The site on ribosomal protein bS6 from Deinococcus deserti posed a mixed chemical problem: a hydrophobic patch of β-sheet, ringed by acidic and basic side chains, lay beside a strand with backbone groups available for hydrogen bonding. A binder had to accommodate all three at once.

Target sequence: MNQYDLNLILNPNLSAEQVQIEKDYIETALKNVGAEVSNLDDLGNRRLAYQVGKDREGYYLMYTIKAGGNPEKDIASSLRLRDHVRRVLVVKDRPEWKTKKA

Starting minibinder, 80 residues: SDEELRRVIAEIARDAAREGTEDAREILDLIVFLVNKYRIKSLSLVRRMWRERRRFFRRLGSGDWEMAPELLRILRRAAQ

Folding the sequences together gives this model.
């Protein structure tokens, strides 16, 4: 199993109850594929400014997980289908000790 | 300050929008996640992550992202 960061940006207009529903869904989906949650950083609303007068805010969740297989395929793609999930980014956390960089 | 950091993020967001690729948008989101995860206060480091993004961030064949080990060392040091 490898360690990954599973990062999500949700709809910023969700109530606390609606955010909890998304968290429960995410954690159940992780459990169903045998992934383990090591940590969650719930960062709350953050604001992104876009050019051309569009401001974009998001609710940021940062899970640290241990998973086998391919989390992008197994988990992230399905989470992107949820109406309130705006972005899902998977980052593989690799220890530097295994291979020197060429 | 938080206001200065948002202004730097806004500068990066304008650059990412001009580039117009999904990778640029995802790198912007990664930078914001890293700033929050490591509580980065250095404006120059945030700008550097974007400027050197092709060196620091790589999309794997699986679809996941990977960060260069050098960036991880920089972030961990800056977090202390």
């Amino acid at each position: 199993m490898n360690q990954y960061d599973l990062n999500l940006i949700l709809n910023p207009n969700l109530s606390a109850e609606q955010v909890q529903i998304e968290k429960d869904y995410i954690e159940t989906a992780l459990k169903n594929v045998g992934a383990e949650v090591s940590n969650l950083d719930d960062l709350g609303n953050r604001r992104l400014a876009y050019q051309v007068g569009k401001d974009r805010e998001g609710y940021y969740l940062m899970y640290t997980i241990k998973a086998g297989g391919n989390p992008e395929k197994d988990i992230a793609s399905s989470l992107r289908l949820r109406d309130h999930v705006r972005r899902v980014l998977v980052v593989k956390d690799r220890p530097e000790w295994k291979t020197k960089k060429a | 300050s938080d206001e200065e950091l948002r202004r730097v993020i806004a500068e990066i967001a304008r650059d990412a929008a001009r580039e117009g690729t999904e990778d640029a948008r995802e790198i912007l989101d990664l930078i914001v996640f890293l700033v929050n995860k490591y509580r980065i206060k250095s404006l120059s480091l945030v700008r550097r992550m974007w400027r050197e993004r092709r060196r620091f961030f790589r999309r794997l064949g699986s679809g996941d992202w990977e960060m260069a080990p050098e960036l991880l060392r920089i972030l961990r040091r800056a977090a202390q």

In the starting model, the binder's second helix lay across the sheet, while its second strand paired with the target's Val90 and Lys92. All structures and binding effects described here were computed, and would need experiments to confirm them. Each mutant was built on the best design so far, and every swap was in the binder.

## Asn36→Leu

Asn36, on the binder's second helix, touched the target's Leu43 and hydrogen-bonded to its Arg46. Compared with the starting design, Asn36→Leu was computed to be positive for binding. Leucine kept the Leu43 contact and reached the target's Tyr60, suggesting that nonpolar packing was worth more here than the hydrogen bond. The swap was carried forward.

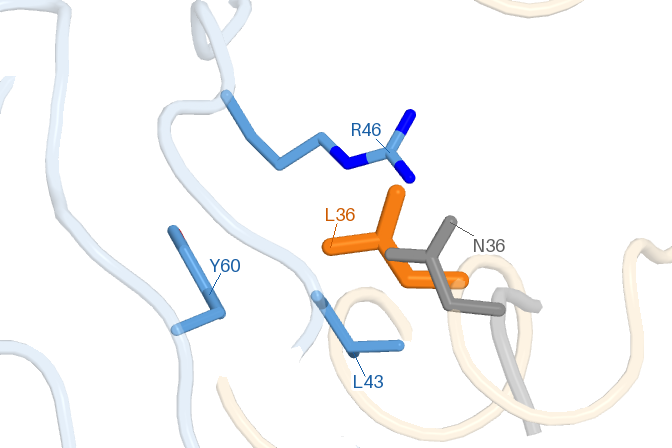
Asn36→Leu, with the old side chain gray, the new one orange, and the target's Leu43, Arg46 and Tyr60 blue. Throughout, dashed lines are the polar contacts of just the one model drawn; only those that persist from model to model count as bonds in the text.

## Leu34→Tyr

Leu34, on the same helix, had no lasting contact with the target. Given Leu34→Tyr, the mutant was expected to bind more tightly than the best design so far. Tyrosine rested against the target's Met62 and hydrogen-bonded to its Asp5, which lost a salt bridge to the binder's Lys37. A ring with a polar tip plausibly suited this border between greasy and charged surface. Tyr34 was kept.

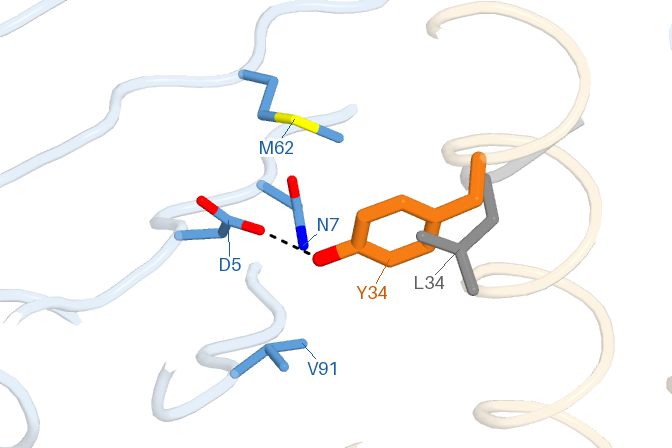
Leu34→Tyr beside the target's Asp5, Asn7, Met62 and Val91.

## Phe33→Ile and Tyr34→Ile

The binder's Phe33 sat among the target's Asn7, Leu8, Ile9, Tyr60, Met62 and Leu89, while its neighbour Tyr34 engaged the target's Asp5 and Met62. With both changed to isoleucine, affinity was predicted to decrease. Ile33 no longer reached Leu8, Ile9 or Leu89, and Ile34 found no stable partner. The shorter, branched side chains probably covered the sheet less well, though neither could be blamed alone.

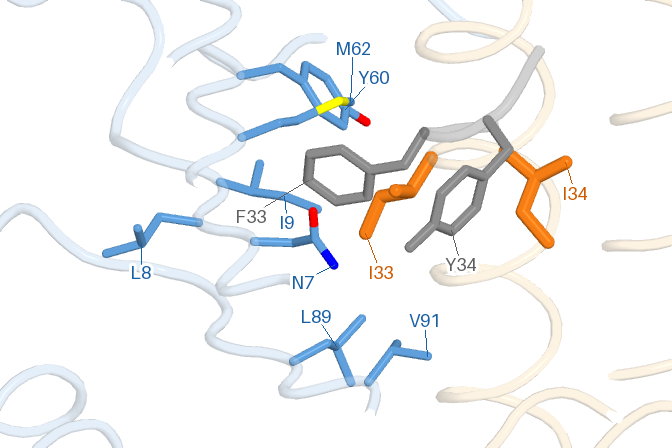
Phe33→Ile and Tyr34→Ile over the target's Ile9, Tyr60, Met62 and Leu89.

## Asp64→Val

Asp64, on the binder's second strand, touched the target's Val90 and lay near the like charge of its Glu72. Introducing Asp64→Val left predicted affinity about the same. Valine leaned on the target's Glu72 and Lys73, and new backbone hydrogen bonds formed nearby, but lost packing against the target's Val91 and Lys92 may have offset the gain. Asp64 stayed.

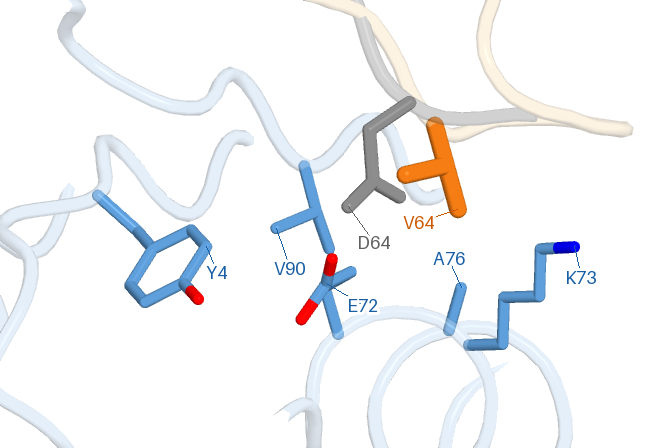
Asp64→Val near the target's Glu72, Lys73 and Val90.

## Tyr34→Leu and Asp64→Val

Here Asp64→Val, beside the target's Glu72, came with Tyr34→Leu, which replaced the ring touching the target's Asp5 and Met62. In the predictions, this mutant looked like a wash. Val64 packed as before, and Leu34 fell out of contact. The binder's Lys37 regained its salt bridge to Asp5, perhaps compensating for the tyrosine. Neither swap was adopted.

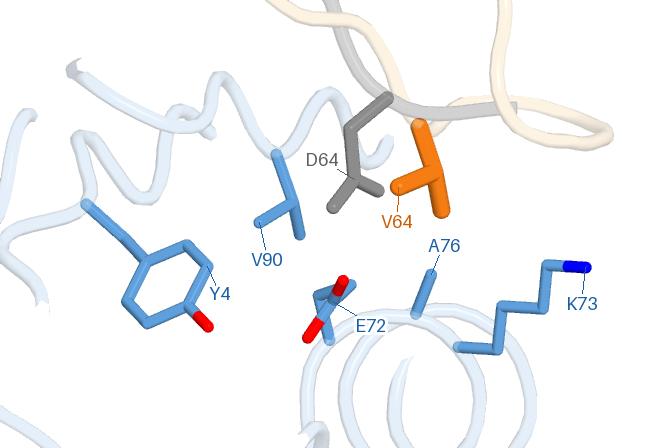
The Asp64→Val swap of this pair, with the target's Glu72, Lys73 and Val90.

## Trp65→Asp and Met67→Gln

The binder's Trp65 made backbone hydrogen bonds to the target's Val90 and Lys92, and both it and Met67 touched the target's Val91. Together, Trp65→Asp and Met67→Gln were computed to be strongly negative for binding. Gln67 still touched Val91, but Asp65 retained only the bond to Lys92. Polar side chains over a hydrophobic valine may have destabilized the strand pairing, although the two effects were not separated.

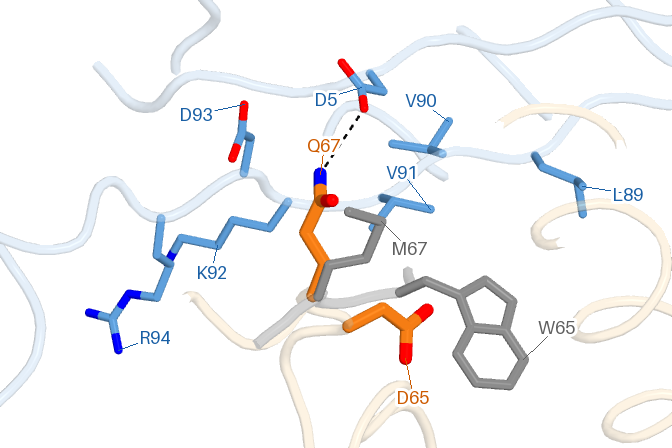
Trp65→Asp and Met67→Gln along the target's Val90, Val91 and Lys92.

## Glu66→Asn

Glu66, on the same binder strand, lay against the target's Arg94. With Glu66→Asn, the mutant was expected to match the best design so far. Asparagine hydrogen-bonded to the backbone of the target's Lys92 instead, apparently an even trade, and Glu66 remained.

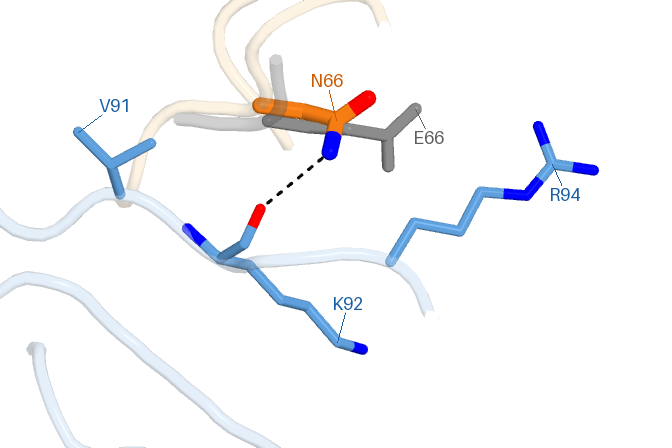
Glu66→Asn with the target's Val91, Lys92 and Arg94.

## Leu72→Gln

Leu72, on the binder's fourth helix, had no regular partner on the target. On swapping it for glutamine, affinity was predicted to stay put. Gln72 hydrogen-bonded to the target's Asp93, but such a bond may do little more than replace one to water. It was not retained.

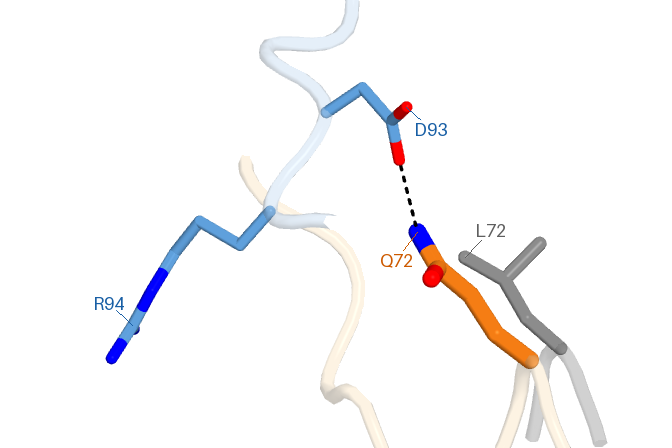
Leu72→Gln near the target's Asp93 and Arg94.

## Met67→Trp and Pro69→Lys

The binder's Met67 rested on the target's Val91, while Pro69, in the fourth helix, grazed the target's Glu96 and Lys98. Introduced together, Met67→Trp and Pro69→Lys compromised predicted affinity. Trp67 still touched Val91, Lys69 only brushed the target's tail, and the binder's Phe33 lost touch with the target's Leu89. These contacts gave no clear explanation; either the added bulk or the loss of proline's rigidity could have mattered.

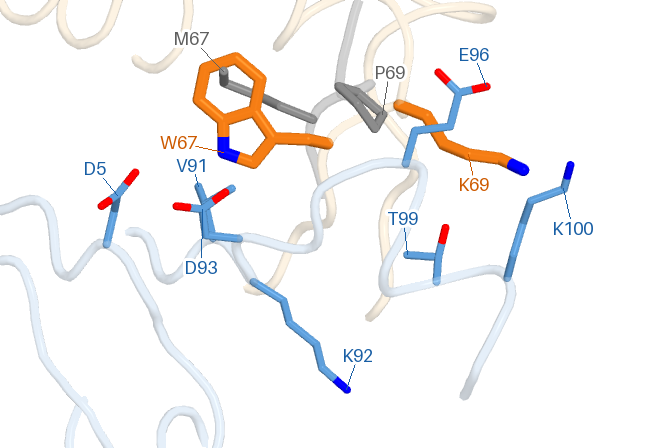
Met67→Trp and Pro69→Lys with the target's Val91, Glu96, Thr99 and Lys100.

## Asp64→Val and Met67→Leu

On the binder's strand, Asp64 sat by the target's Glu72 and Val90, and Met67 by its Val91. The mutant carrying Asp64→Val and Met67→Leu looked no different in modelled binding. Val64 again met the target's Glu72 and Lys73, and Leu67 held the Val91 contact, suggesting that a similarly sized hydrophobe could stand in for methionine. The pair was set aside.

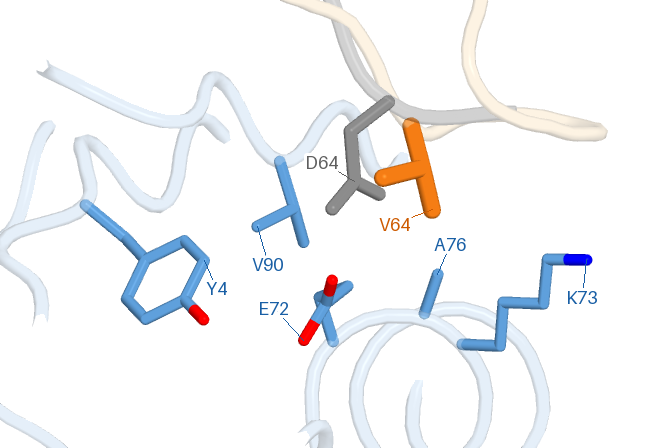
Asp64→Val in this mutant, among the target's Tyr4, Glu72, Lys73 and Val90.

## Phe33→Trp and Arg73→Tyr

The binder's Phe33 occupied the middle of the sheet patch, and its Arg73 formed a salt bridge with the target's Glu96. The computed effect of Phe33→Trp with Arg73→Tyr was negative for binding. Trp33 kept the old ring's partners except the target's Leu89, while Tyr73 disengaged. The lost salt bridge, an oversized ring, or both could have been responsible.

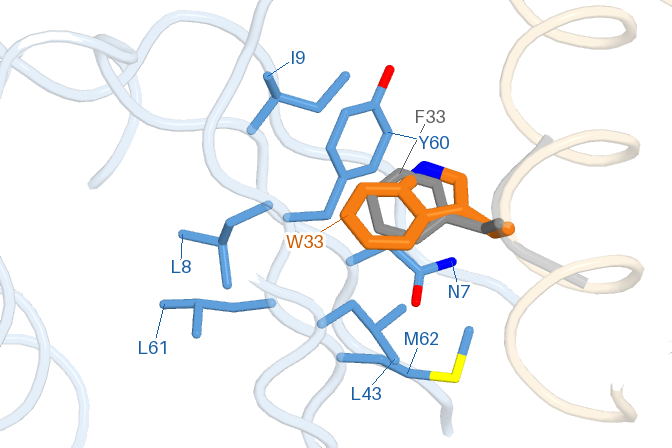
Phe33→Trp against the target's Asn7, Ile9, Tyr60 and Met62.

## Asp64→Val and Leu72→Arg

The binder still had Asp64 near the target's Glu72, and Leu72 without a partner. Given Asp64→Val and Leu72→Arg, the mutant was expected to surpass the best design so far. Val64 packed against the target's Glu72 and Lys73, and Arg72 formed salt bridges to its Asp5 and Asp93. Since valine alone had been neutral, arginine probably made the difference, supplying a charge that glutamine lacked, though it was never tried without Val64. Both swaps were carried forward.

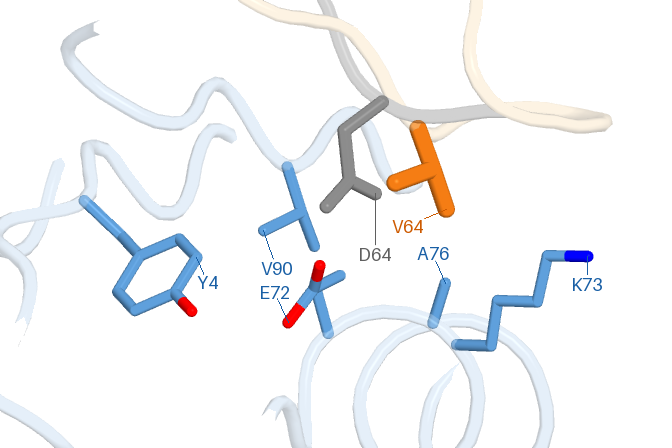
The Asp64→Val half of this mutant, beside the target's Glu72, Lys73 and Ala76.

## Ala10→Leu

Ala10, on the binder's first helix, made no persistent target contact. With Ala10→Leu, affinity was predicted to hold steady. Leucine just skimmed the target's Ala49, probably too lightly to matter, and was not kept.

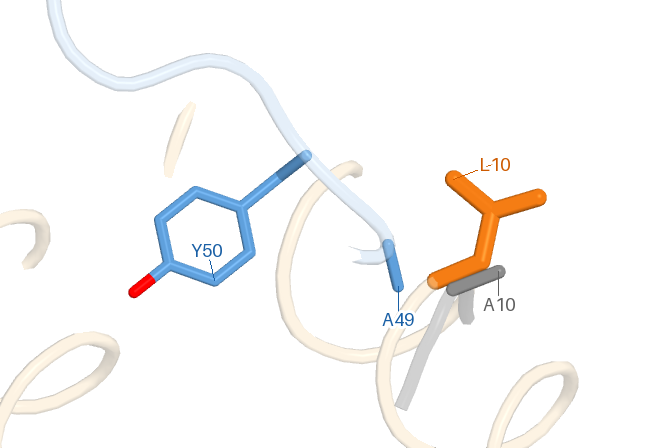
Ala10→Leu near the target's Ala49 and Tyr50.

## Ala13→Trp

A turn along that helix, Ala13 touched the target's Tyr50. Introducing Ala13→Trp conserved the predicted affinity. Tryptophan spread over the target's Tyr50, Gln51 and Val52, so the contacts alone did not explain the absence of a gain. Alanine stayed.

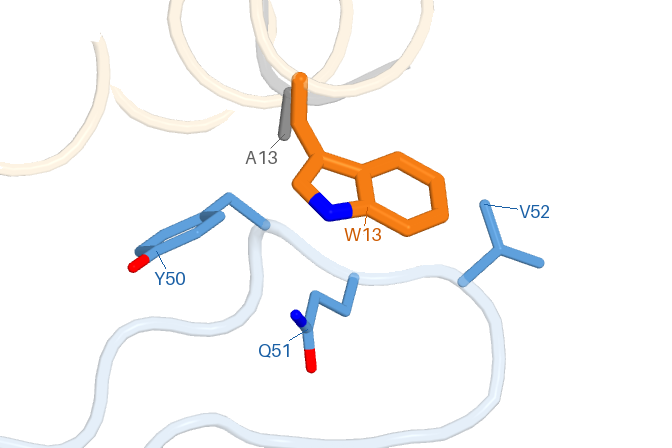
Ala13→Trp with the target's Tyr50, Gln51 and Val52.

## Trp65→Ile

The binder's Trp65 was now held by its backbone hydrogen bonds to the target's Val90 and Lys92. As modelled, Trp65→Ile looked like a wash. Isoleucine preserved both bonds, as aspartate had not, suggesting that a strand-friendly residue mattered more than the indole itself. The design kept Trp65.

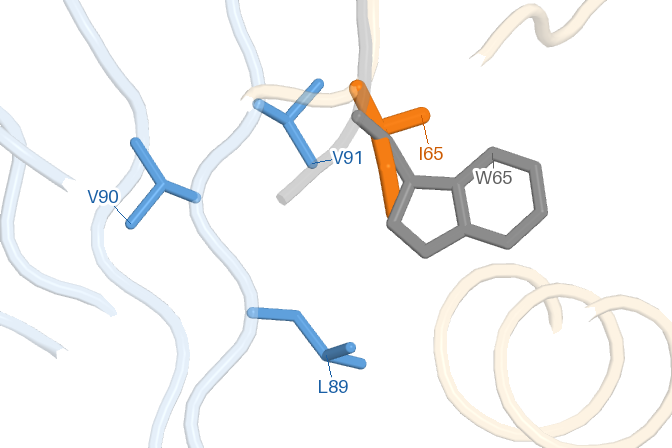
Trp65→Ile alongside the target's Leu89, Val90 and Val91.

## Tyr34→Leu and Arg73→Lys

The binder's Tyr34 contacted the target's Asp5 and Met62, and Arg73 paired with the target's Glu96. Tyr34→Leu with Arg73→Lys was computed to be flat for binding. Lys73 preserved the salt bridge, whereas Leu34 lost both partners. The binder's Leu36 picked up Met62, which may have cushioned that loss. Neither swap went forward.

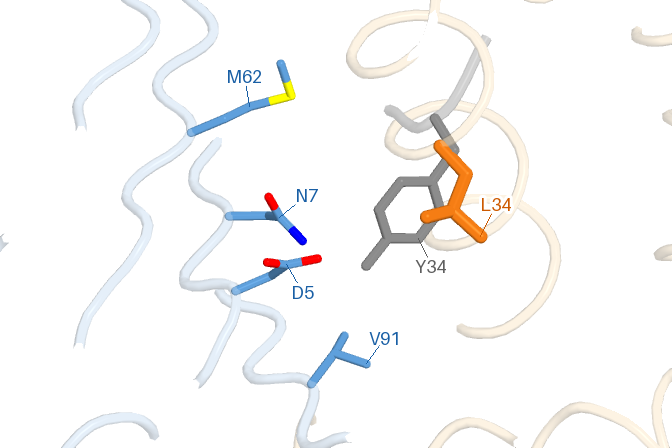
Tyr34→Leu with the target's Asp5, Asn7, Met62 and Val91.

## Glu26→His

Glu26, on the binder's second helix, lay against the target's Leu89. With Glu26→His, binding was expected to equal that of the best design so far. Histidine kept that contact and added the target's Arg87, seemingly to little benefit, so glutamate remained.

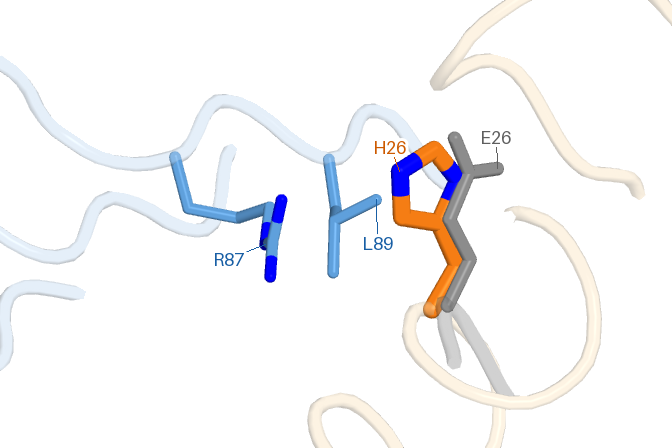
Glu26→His next to the target's Arg87 and Leu89.

## Phe33→Met

At this stage the binder's Phe33 touched the target's Asn7, Leu8, Ile9, Tyr60 and Met62. After Phe33→Met, affinity was predicted to be essentially unchanged. Methionine reached all but Leu8, so a flexible hydrophobic chain could apparently fill much the same space as the ring. Phe33 was retained.

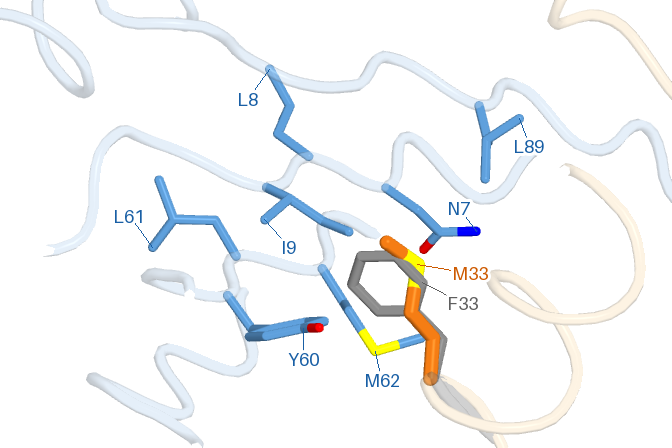
Phe33→Met among the target's Asn7, Ile9, Tyr60 and Met62.

## Gly63→His

Gly63, in a binder loop, made a backbone hydrogen bond to the target's Val90. Gly63→His gave about the same modelled affinity. Histidine kept that bond and added one to the target's Arg80, but the binder's Ser62 lost its own bond to Arg80, so one probably just replaced the other. Glycine stayed.

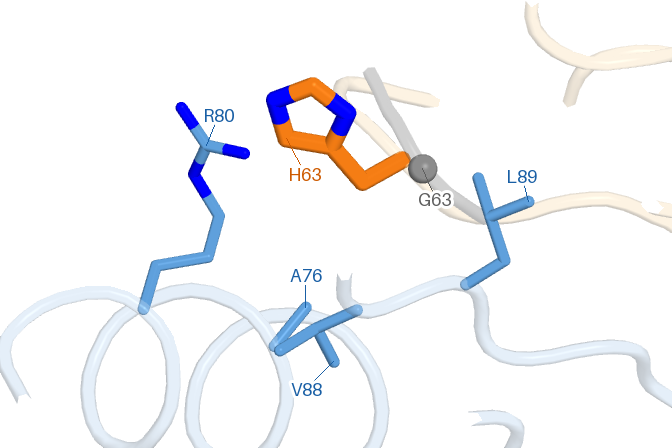
Gly63→His near the target's Ala76, Arg80, Val88 and Leu89.

## The best design and what the target wants

The best design combined Leu34→Tyr, Asn36→Leu, Asp64→Val and Leu72→Arg. It was predicted to bind far better than the start, with a confidently modelled interface.

Final sequence: SDEELRRVIAEIARDAAREGTEDAREILDLIVFYVLKYRIKSLSLVRRMWRERRRFFRRLGSGVWEMAPELRRILRRAAQ

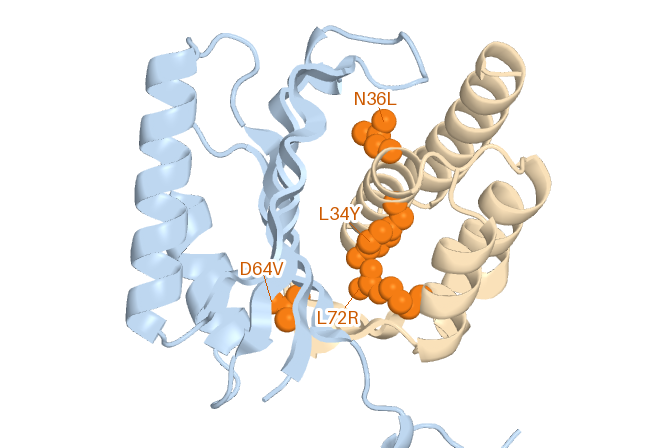
The final complex, with the target pale blue, the binder pale orange, and side chains differing from the start as orange spheres.

The predictions favored hydrophobic cover for the target's sheet: phenylalanine or methionine at binder position 33, and leucine at 36 against the target's Leu43 and Tyr60. Tyrosine at binder position 34 helped when introduced, but was dispensable in two double mutants. Along the target's Val90 to Lys92, they favored intact backbone pairing and hydrophobic binder residues, with tryptophan or isoleucine at 65 and methionine or leucine at 67. At the acidic rim they favored positive charge, with the binder's Arg72 bridging the target's Asp5 and Asp93, and arginine or lysine at 73 facing the target's Glu96.

Valine at binder position 64 was neutral alone, as were new contacts from positions 10, 13, 26, 63 and 66. The changes to avoid were seen only as pairs: isoleucines at 33 and 34, Trp33 with Tyr73, Trp67 with Lys69, and above all Asp65 with Gln67 on the binder's pairing strand, which gave the largest predicted loss.